The target was small ribosomal subunit protein bS6, from an unclassified member of candidate division NC10: MSGMRSYELIAVYDPALSEEAVEGGIERLRGLIEKGGGQVQEVQKGGKKRLAYEIKKKREGVYVLCRFTATPAALLEVERNLRITESVLRYLSVRVEEPRARRPEGPEKAPVAQATEEAS

The starting binder was a nanobody (VHH): QVQLVETGGGLVQPGGSLRLSCTASGYTSDLYLDNWVRQAPGKGLEWLSGIYVFIGRIYYVDSVKGRFTISRDNAKNTLYLQMNSLQPDDTAVYFCARLQPESYSDSTWYWGQGTQVTVSS

Folding the sequences together gives this model.
């Protein structure tokens, strides 16, 4: 049974972290993905950027984009790790589907209830 | 919560151009993915293009590359889709859609109500 899907994840890190600490965080995420049988395909570091509003008392953040394959269960483990990591200010994950370009998960067919449940 | 409102649709002749706008209001994250999606009569949803606002990375489906251009004016919180060389099979309702994190948990999709684009002689 195949369950591998393509995802992109953006994580925003505490701007006080050293470059080495950010790299360590990236390697931790890679380990979680690979432990679940997935594969990291691309990592892009975007540098320090000013946030539109304060997050955890920070007005700047360092973002990292990671493109990878994983099962939905492995993605949930990655997201849980990010959620409990104090140096991660925010994250956003997106499922990418073809035919020939990346695309986000489509809209819910039952509009309101599914989005609300997933936001918990 | 976020409200998205599309404008700029209309009737255009084959080969013509239109620029769609999508203005967001309400709570806004500084990290989100804005998208254009369309639905032709009797068909399912077709994702066209997306842009990550914070990093500016842009994606297109192959069928619209070179004809459609996604962009944003961050000061106006407005997403654009410039559509050139329009053909009858581009006829559809066009939606903007935003995937945005809510606090520190999972993210939520927000959808506009759509704007009609009709390409006909």
């Amino acid at each position: 049974m195949s369950g591998m899907r393509s995802y992109e994840l953006i994580a925003v890190y505490d701007p006080a972290l050293s470059e080495e600490a950010v790299e360590g965080g990236i390697e931790r995420l890679r380990g979680l993905i690979e432990k679940g049988g997935g594969q990291v395909q691309e990592v892009q570091k975007g540098g320090k950027k000013r946030l539109a509003y304060e997050i955890k008392k920070k007005r700047e953040g360092v973002y990292v984009l990671c493109r990878f394959t994983a099962t939905p269960a492995a993605l949930l483990e990655v997201e849980r790790n990010l959620r409990i990591t104090e140096s991660v200010l925010r994250y956003l994950s997106v499922r990418v589907e073809e035919p020939r370009a990346r695309r986000p998960e489509g809209p819910e067919k039952a509009p309101v209830a599914q989005a609300t449940e997933e936001a918990s | 919560q976020v409200q998205l409102v599309e404008t700029g649709g209309g009737l255009v002749q084959p080969g013509g151009s239109l620029r769609l706008s999508c203005t967001a209001s309400g709570y806004t994250s500084d990290l989100y993915l804005d998208n254009w999606v369309r639905q032709a009569p009797g068909k399912g949803l077709e994702w066209l293009s997306g842009i990550y606002v914070f990093i500016g990375r842009i994606y297109y489906v192959d069928s619209v590359k070179g004809r459609f251009t996604i962009s944003r004016d961050n000061a106006k919180n407005t997403l654009y889709l410039q559509m050139n060389s329009l053909q009858p099979d581009d006829t559809a309702v066009y939606f903007c859609a935003r995937l945005q994190p809510e606090s520190y948990s999972d993210s939520t999709w927000y959808w506009g109500q759509g704007t009609q684009v009709t390409v006909s002689s």

The site lay mainly on the target's β-strands, where hydrophobic Ile10, Val12, Leu65, Leu92 and Val94 were accompanied by polar Glu8, Gln44 and Arg90. All three of the nanobody's complementarity-determining loops (CDRs) reached this surface. Residues are numbered sequentially along each chain, not by an antibody scheme.

All structures and differences in binding described here were predicted by computation, and none was measured. Each step altered the baseline, meaning the best design up to that point, and was compared with it.

## Step 1: L99I

With L99I, the nanobody was expected to bind about as well as before, so the baseline stayed. In CDR3, Leu99 had rested against target Leu92 and Val94. Isoleucine kept only Val94, the pose shifted, and binder Trp111 left target Pro107. A second hydrophobic shape seemed tolerable despite these losses.

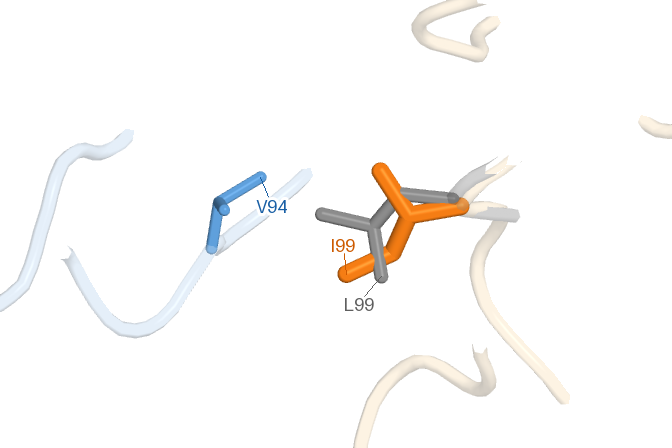
L99I beside target Val94, with the old binder overlaid on the new pose (old side chain gray, new orange, target blue). Throughout, dashed lines are the polar contacts of just the one model drawn; the text counts only contacts that most of the models share.

## Step 2: P101L

P101L was expected to give a weaker binder and was dropped. Pro101 in CDR3 had only grazed target Tyr91 and Leu92, and the leucine variant could not be placed reliably. The larger side chain may have lacked room.

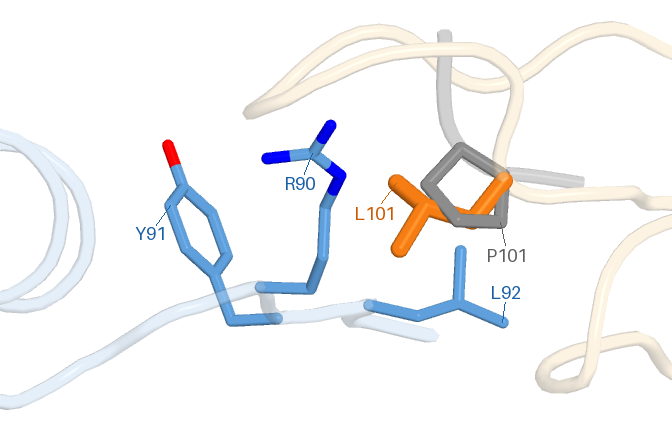
P101L with target Arg90, Tyr91 and Leu92.

## Step 3: V53S

A stronger binder was expected from V53S, which became the baseline. Neither valine nor serine at this CDR2 position touched the target consistently, so direct contacts did not explain the gain. The pose shifted, perhaps because the smaller, polar residue let the loop settle differently.

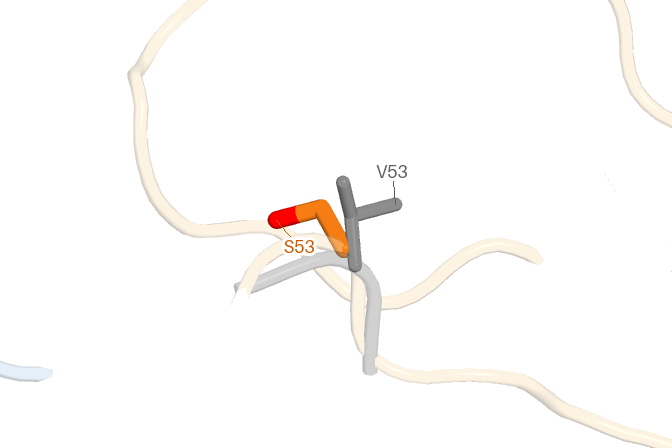
V53S, with the old binder overlaid on the new pose and no target residue near enough to draw.

## Step 4: Y52S

The Y52S variant was expected to be a weaker binder and was set aside. Tyr52 in CDR2 had hydrogen-bonded to target Glu8 while lying against Glu8, Ile10 and Leu92. With serine, no dependable pose emerged. Serine also carries a hydroxyl, but probably lacked the reach and packing surface of the ring.

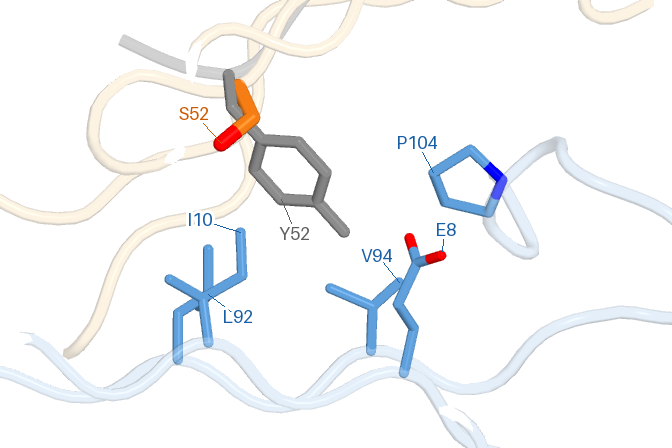
Y52S overlaid on the earlier pose, near target Glu8, Ile10 and Leu92.

## Step 5: Y32D+Y59W+W109M

Together, Y32D+Y59W+W109M were expected to make a much weaker binder, and none was kept. Binder Tyr32 had brushed target Leu92, Tyr59 had hydrogen-bonded to target Glu8 and lain along Arg102 to Pro104, and Trp109 had covered target Gly106 and Pro107. The variant's placement was uncertain. Losing the Tyr59 hydroxyl or the Trp109 ring could have mattered, as could the new charge, but their effects were inseparable.

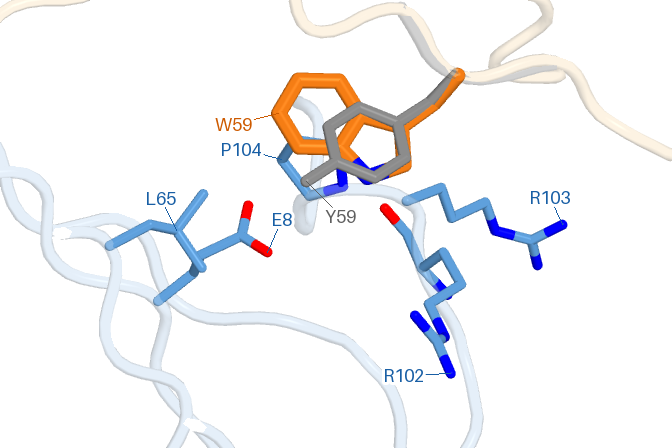
Y59W overlaid on the earlier pose, with target Glu8, Arg102, Arg103 and Pro104.

## Step 6: L33F

L33F left expected binding essentially unchanged and was not adopted. Leu33 in CDR1 had contacted target Val94 and Pro104, whereas phenylalanine, in a shifted pose, met only Val94. There was apparently room for a ring but no benefit from it.

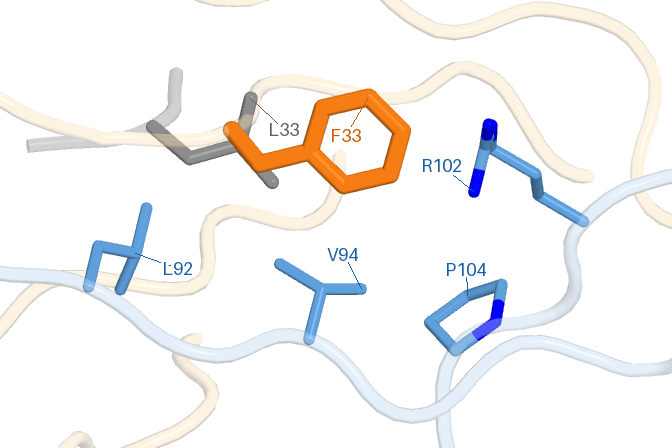
L33F near target Leu92, Val94 and Pro104.

## Step 7: L99E

A far weaker binder was expected from L99E, so leucine stayed. Binder Leu99 had sat against target Leu92 and Val94, and glutamate yielded no trustworthy pose. Since isoleucine had been tolerated, the likely problem was the cost of stripping water from a carboxylate beside nonpolar side chains.

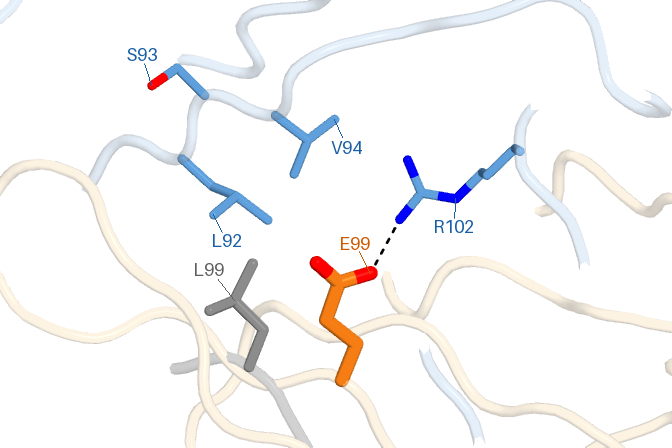
L99E with target Leu92, Ser93 and Val94.

## Step 8: I55L

I55L was expected to produce a much weaker binder and was discarded. Ile55 in CDR2 had nestled against target Ile10 and Tyr63, while the leucine variant had no well-defined position. These isomers are similarly hydrophobic, which suggested that the location of the branch mattered, either for packing or for loop shape.

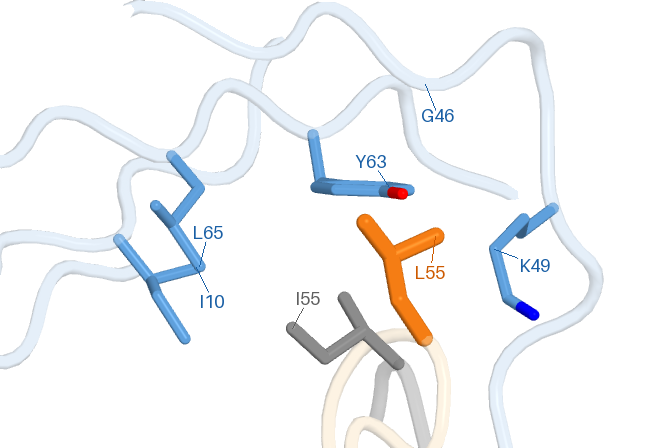
I55L overlaid on the earlier pose, near target Ile10, Tyr63 and Leu65.

## Step 9: R57D+S107T

The pair R57D+S107T was rejected, as it was expected to give a much weaker binder. Arg57 in CDR2 had formed a salt bridge with target Glu42, hydrogen-bonded to Gln44 and leaned on Leu65, although target Arg102 was close. Binder Ser107 had scarcely reached target Leu92. The new complex could not be modelled with confidence. Repulsion between aspartate and Glu42 was a plausible cause, but neither change was tested alone.

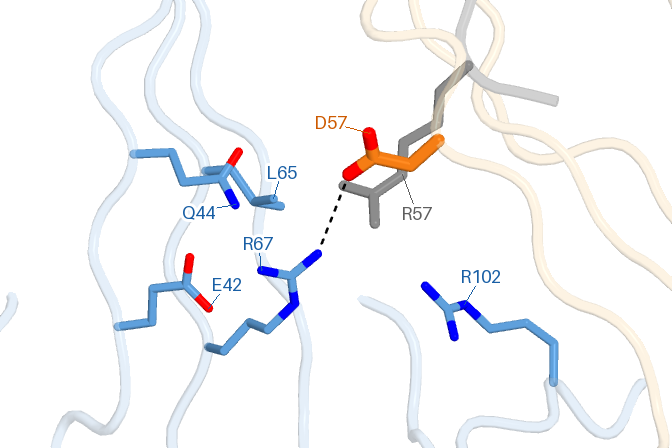
R57D with target Glu42, Gln44, Leu65 and Arg102.

## Step 10: Y52N

With Y52N, the design was expected to be a weaker binder, and tyrosine was retained. No reliable pose replaced the one in which binder Tyr52 engaged target Glu8, Ile10 and Leu92. As with serine, a short polar side chain seemed unable to combine hydrogen bonding with hydrophobic packing.

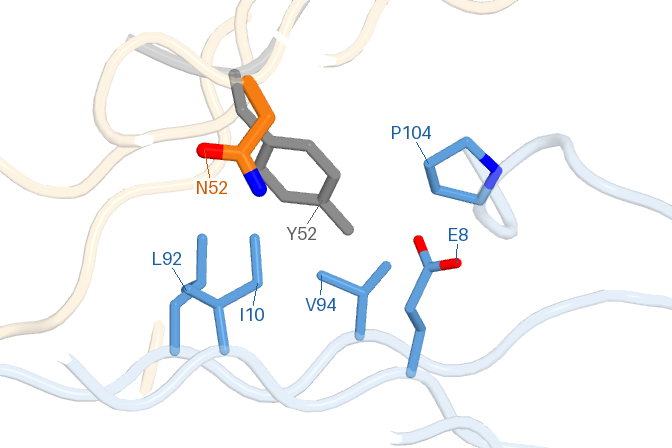
Y52N overlaid on the earlier pose, beside target Glu8, Ile10 and Leu92.

## Step 11: D30Q+L33D+Y52L

D30Q+L33D+Y52L was expected to be a far weaker binder, leaving the baseline in place. The changes removed the charge pairing binder Asp30 with target Arg90, put an acid where Leu33 had met target Val94 and Pro104, and deleted the Tyr52 hydroxyl that bonded to target Glu8. Any of these might have contributed, and the resulting pose was too uncertain to interpret.

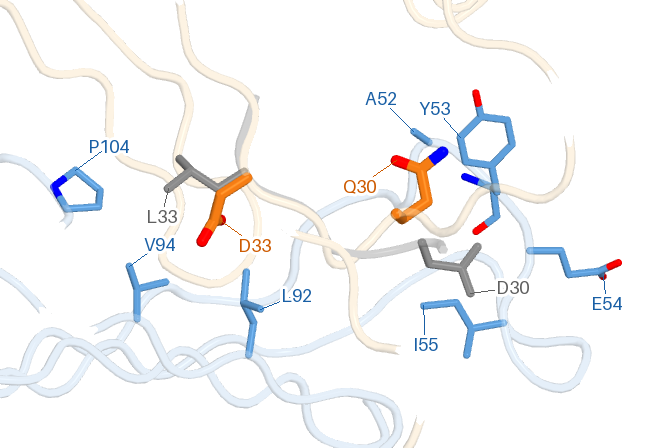
D30Q and L33D overlaid on the earlier pose, with target Tyr53, Ile55, Val94 and Pro104.

## Step 12: Y32H+F54G+P101A

Y32H+F54G+P101A was expected to be a stronger binder and became the baseline. Binder His32, like the tyrosine, only skimmed target Leu92. Binder Phe54 had pressed against target Val12, Lys49, Leu51 and Tyr63, whereas glycine merely brushed Lys49 and Tyr63. Binder Ala101 replaced proline's light contacts with packing and a backbone hydrogen bond to target Arg90.

As the pose moved, binder Leu31 gained target Val12 and Tyr52 gained target Leu65, while binder Ile55 and Leu99 lost target Ile10 and Val94, respectively. The new seating may have outweighed the missing ring, though no single change could be credited.

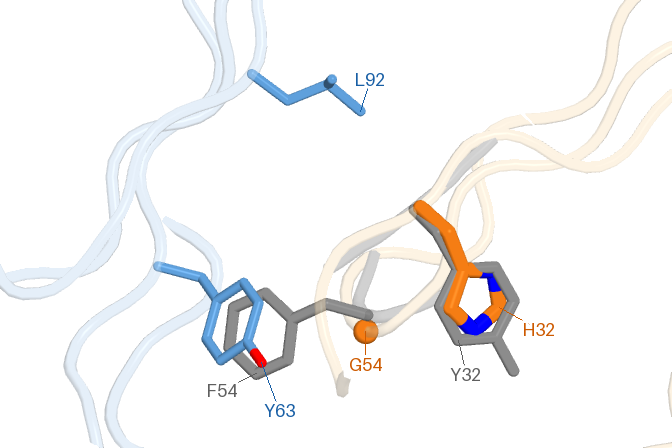
F54G and Y32H near target Tyr63 and Leu92, with the old binder overlaid on the new pose.

## Step 13: L31M

The expectation for L31M was a much weaker binder, and it went no further. Leu31 in CDR1 had fitted among target Ile10, Val12, Arg90, Tyr91 and Leu92. Methionine left the pose unresolved. Although also hydrophobic, its longer, more flexible chain probably matched this patch less closely.

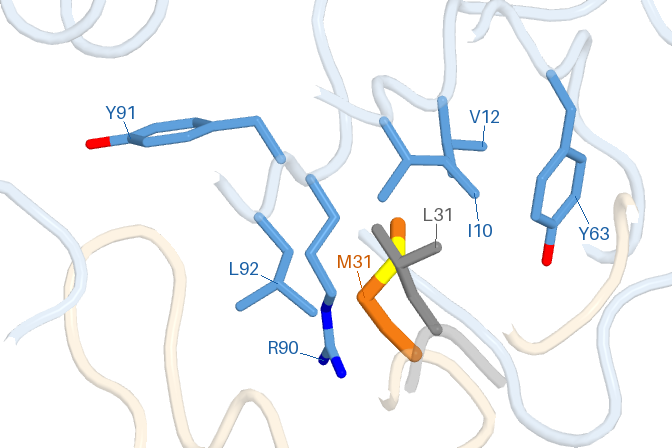
L31M among target Ile10, Val12, Arg90, Tyr91 and Leu92.

## Step 14: E102I

E102I was expected to yield a weaker binder and was not carried forward. Glu102 in CDR3 had lightly touched target Arg90. Isoleucine found no lasting partner, although binder Tyr104 picked up target Arg83. The glutamate may have offered longer-range attraction to Arg90, but the contacts alone did not settle this.

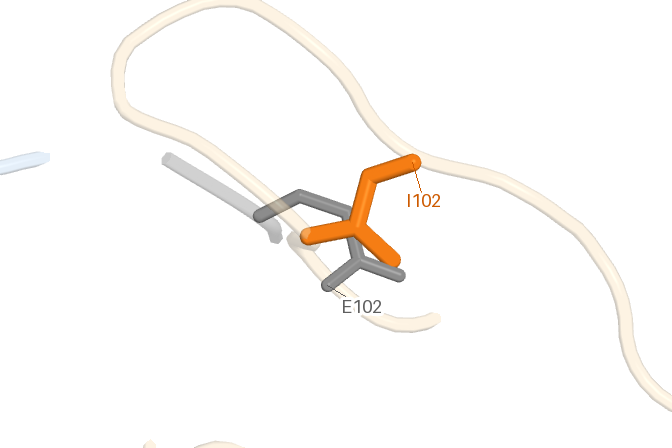
E102I, with no target residue near enough to draw.

## Step 15: Y104K

With Y104K, the nanobody was expected to be a stronger binder, giving a new baseline. Tyr104 in CDR3 had lacked a consistent partner. Lysine hydrogen-bonded to the backbone of target Leu82, Arg83, Thr85 and Val88, lay against Arg83, Val88 and Tyr91, and formed a backbone-to-backbone hydrogen bond with Tyr91. Carbonyl oxygens exposed at a helix end suit a positive amino group, which probably explained the gain.

The pose also shifted. Binder Ile55 regained target Ile10 and Trp111 reached target Ala110, while binder Asp30 lost a bond to the target's Tyr53 backbone, and Leu33 and Tyr52 left target Val94.

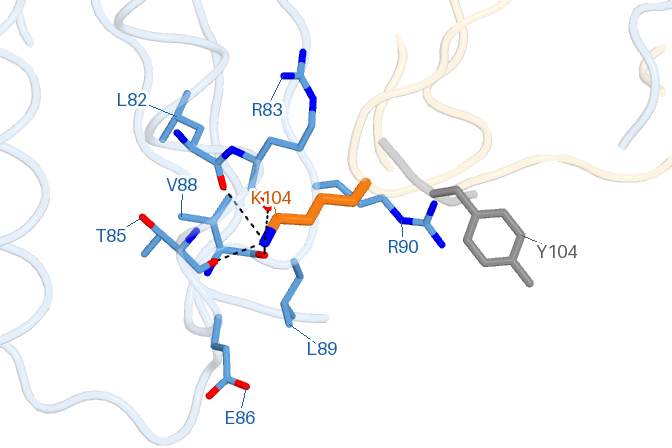
Y104K with target Leu82, Arg83, Thr85 and Val88.

## Step 16: A101P+S105G

A stronger binder was expected from A101P+S105G, and both changes were kept. Binder Ala101 had by now rested on target Leu92, and Ser105 on target Arg83 and Tyr91. The restored proline only grazed target Arg90, Tyr91 and Leu92, and glycine just brushed Tyr91.

In the adjusted pose, binder Asp106 formed a salt bridge with target Arg83 and Leu33 recovered target Val94. Binder Trp47 lost target Arg103 and Pro104, and Ile55 lost target Ile10. Rigid proline and flexible glycine may together have reshaped CDR3 to the benefit of their neighbours.

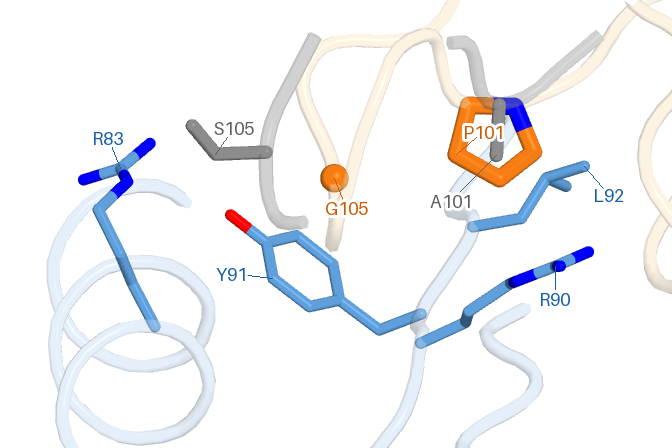
A101P+S105G near target Arg83, Arg90, Tyr91 and Leu92.

## The resulting design

The best design carried Y32H+V53S+F54G+Y104K+S105G and, with a confidently modelled interface, was expected to be a much stronger binder than the start: QVQLVETGGGLVQPGGSLRLSCTASGYTSDLHLDNWVRQAPGKGLEWLSGIYSGIGRIYYVDSVKGRFTISRDNAKNTLYLQMNSLQPDDTAVYFCARLQPESKGDSTWYWGQGTQVTVSS

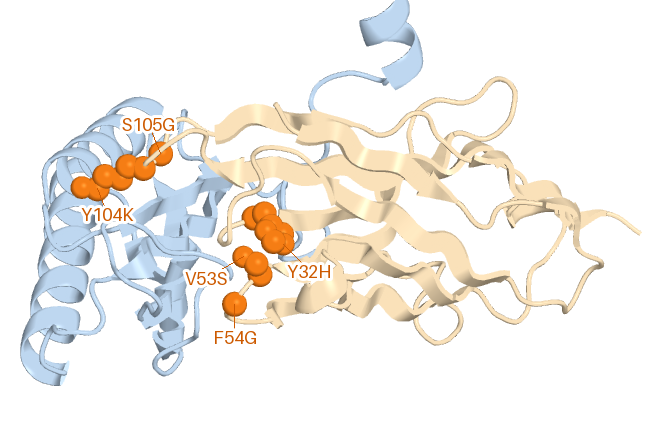
The final complex, with the target pale blue, the binder pale orange and side chains differing from the start as orange spheres.

The predictions favored closely fitting hydrophobic side chains over the target's strands. On the binder, this meant leucine at 31, isoleucine at 55, and nonpolar residues at the more tolerant positions 33 and 99. Around them, binder Tyr52 and Tyr59 hydrogen-bonded to target Glu8, and Arg57 paired with target Glu42. In CDR3, they favored Lys104 against the target backbone at the helix end, with Asp106 beside target Arg83. Serine was preferred at binder position 53, while His32, Gly54 and Gly105 were supported only in combinations.

The predictions argued against a negative charge at binder position 99, short polar residues at 52, leucine at 101 and isoleucine at 102, and, less certainly, acids at 33 or 57. Even the conservative L31M and I55L were costly in the models, so this target appeared to want a particular side-chain shape as well as the matching chemistry.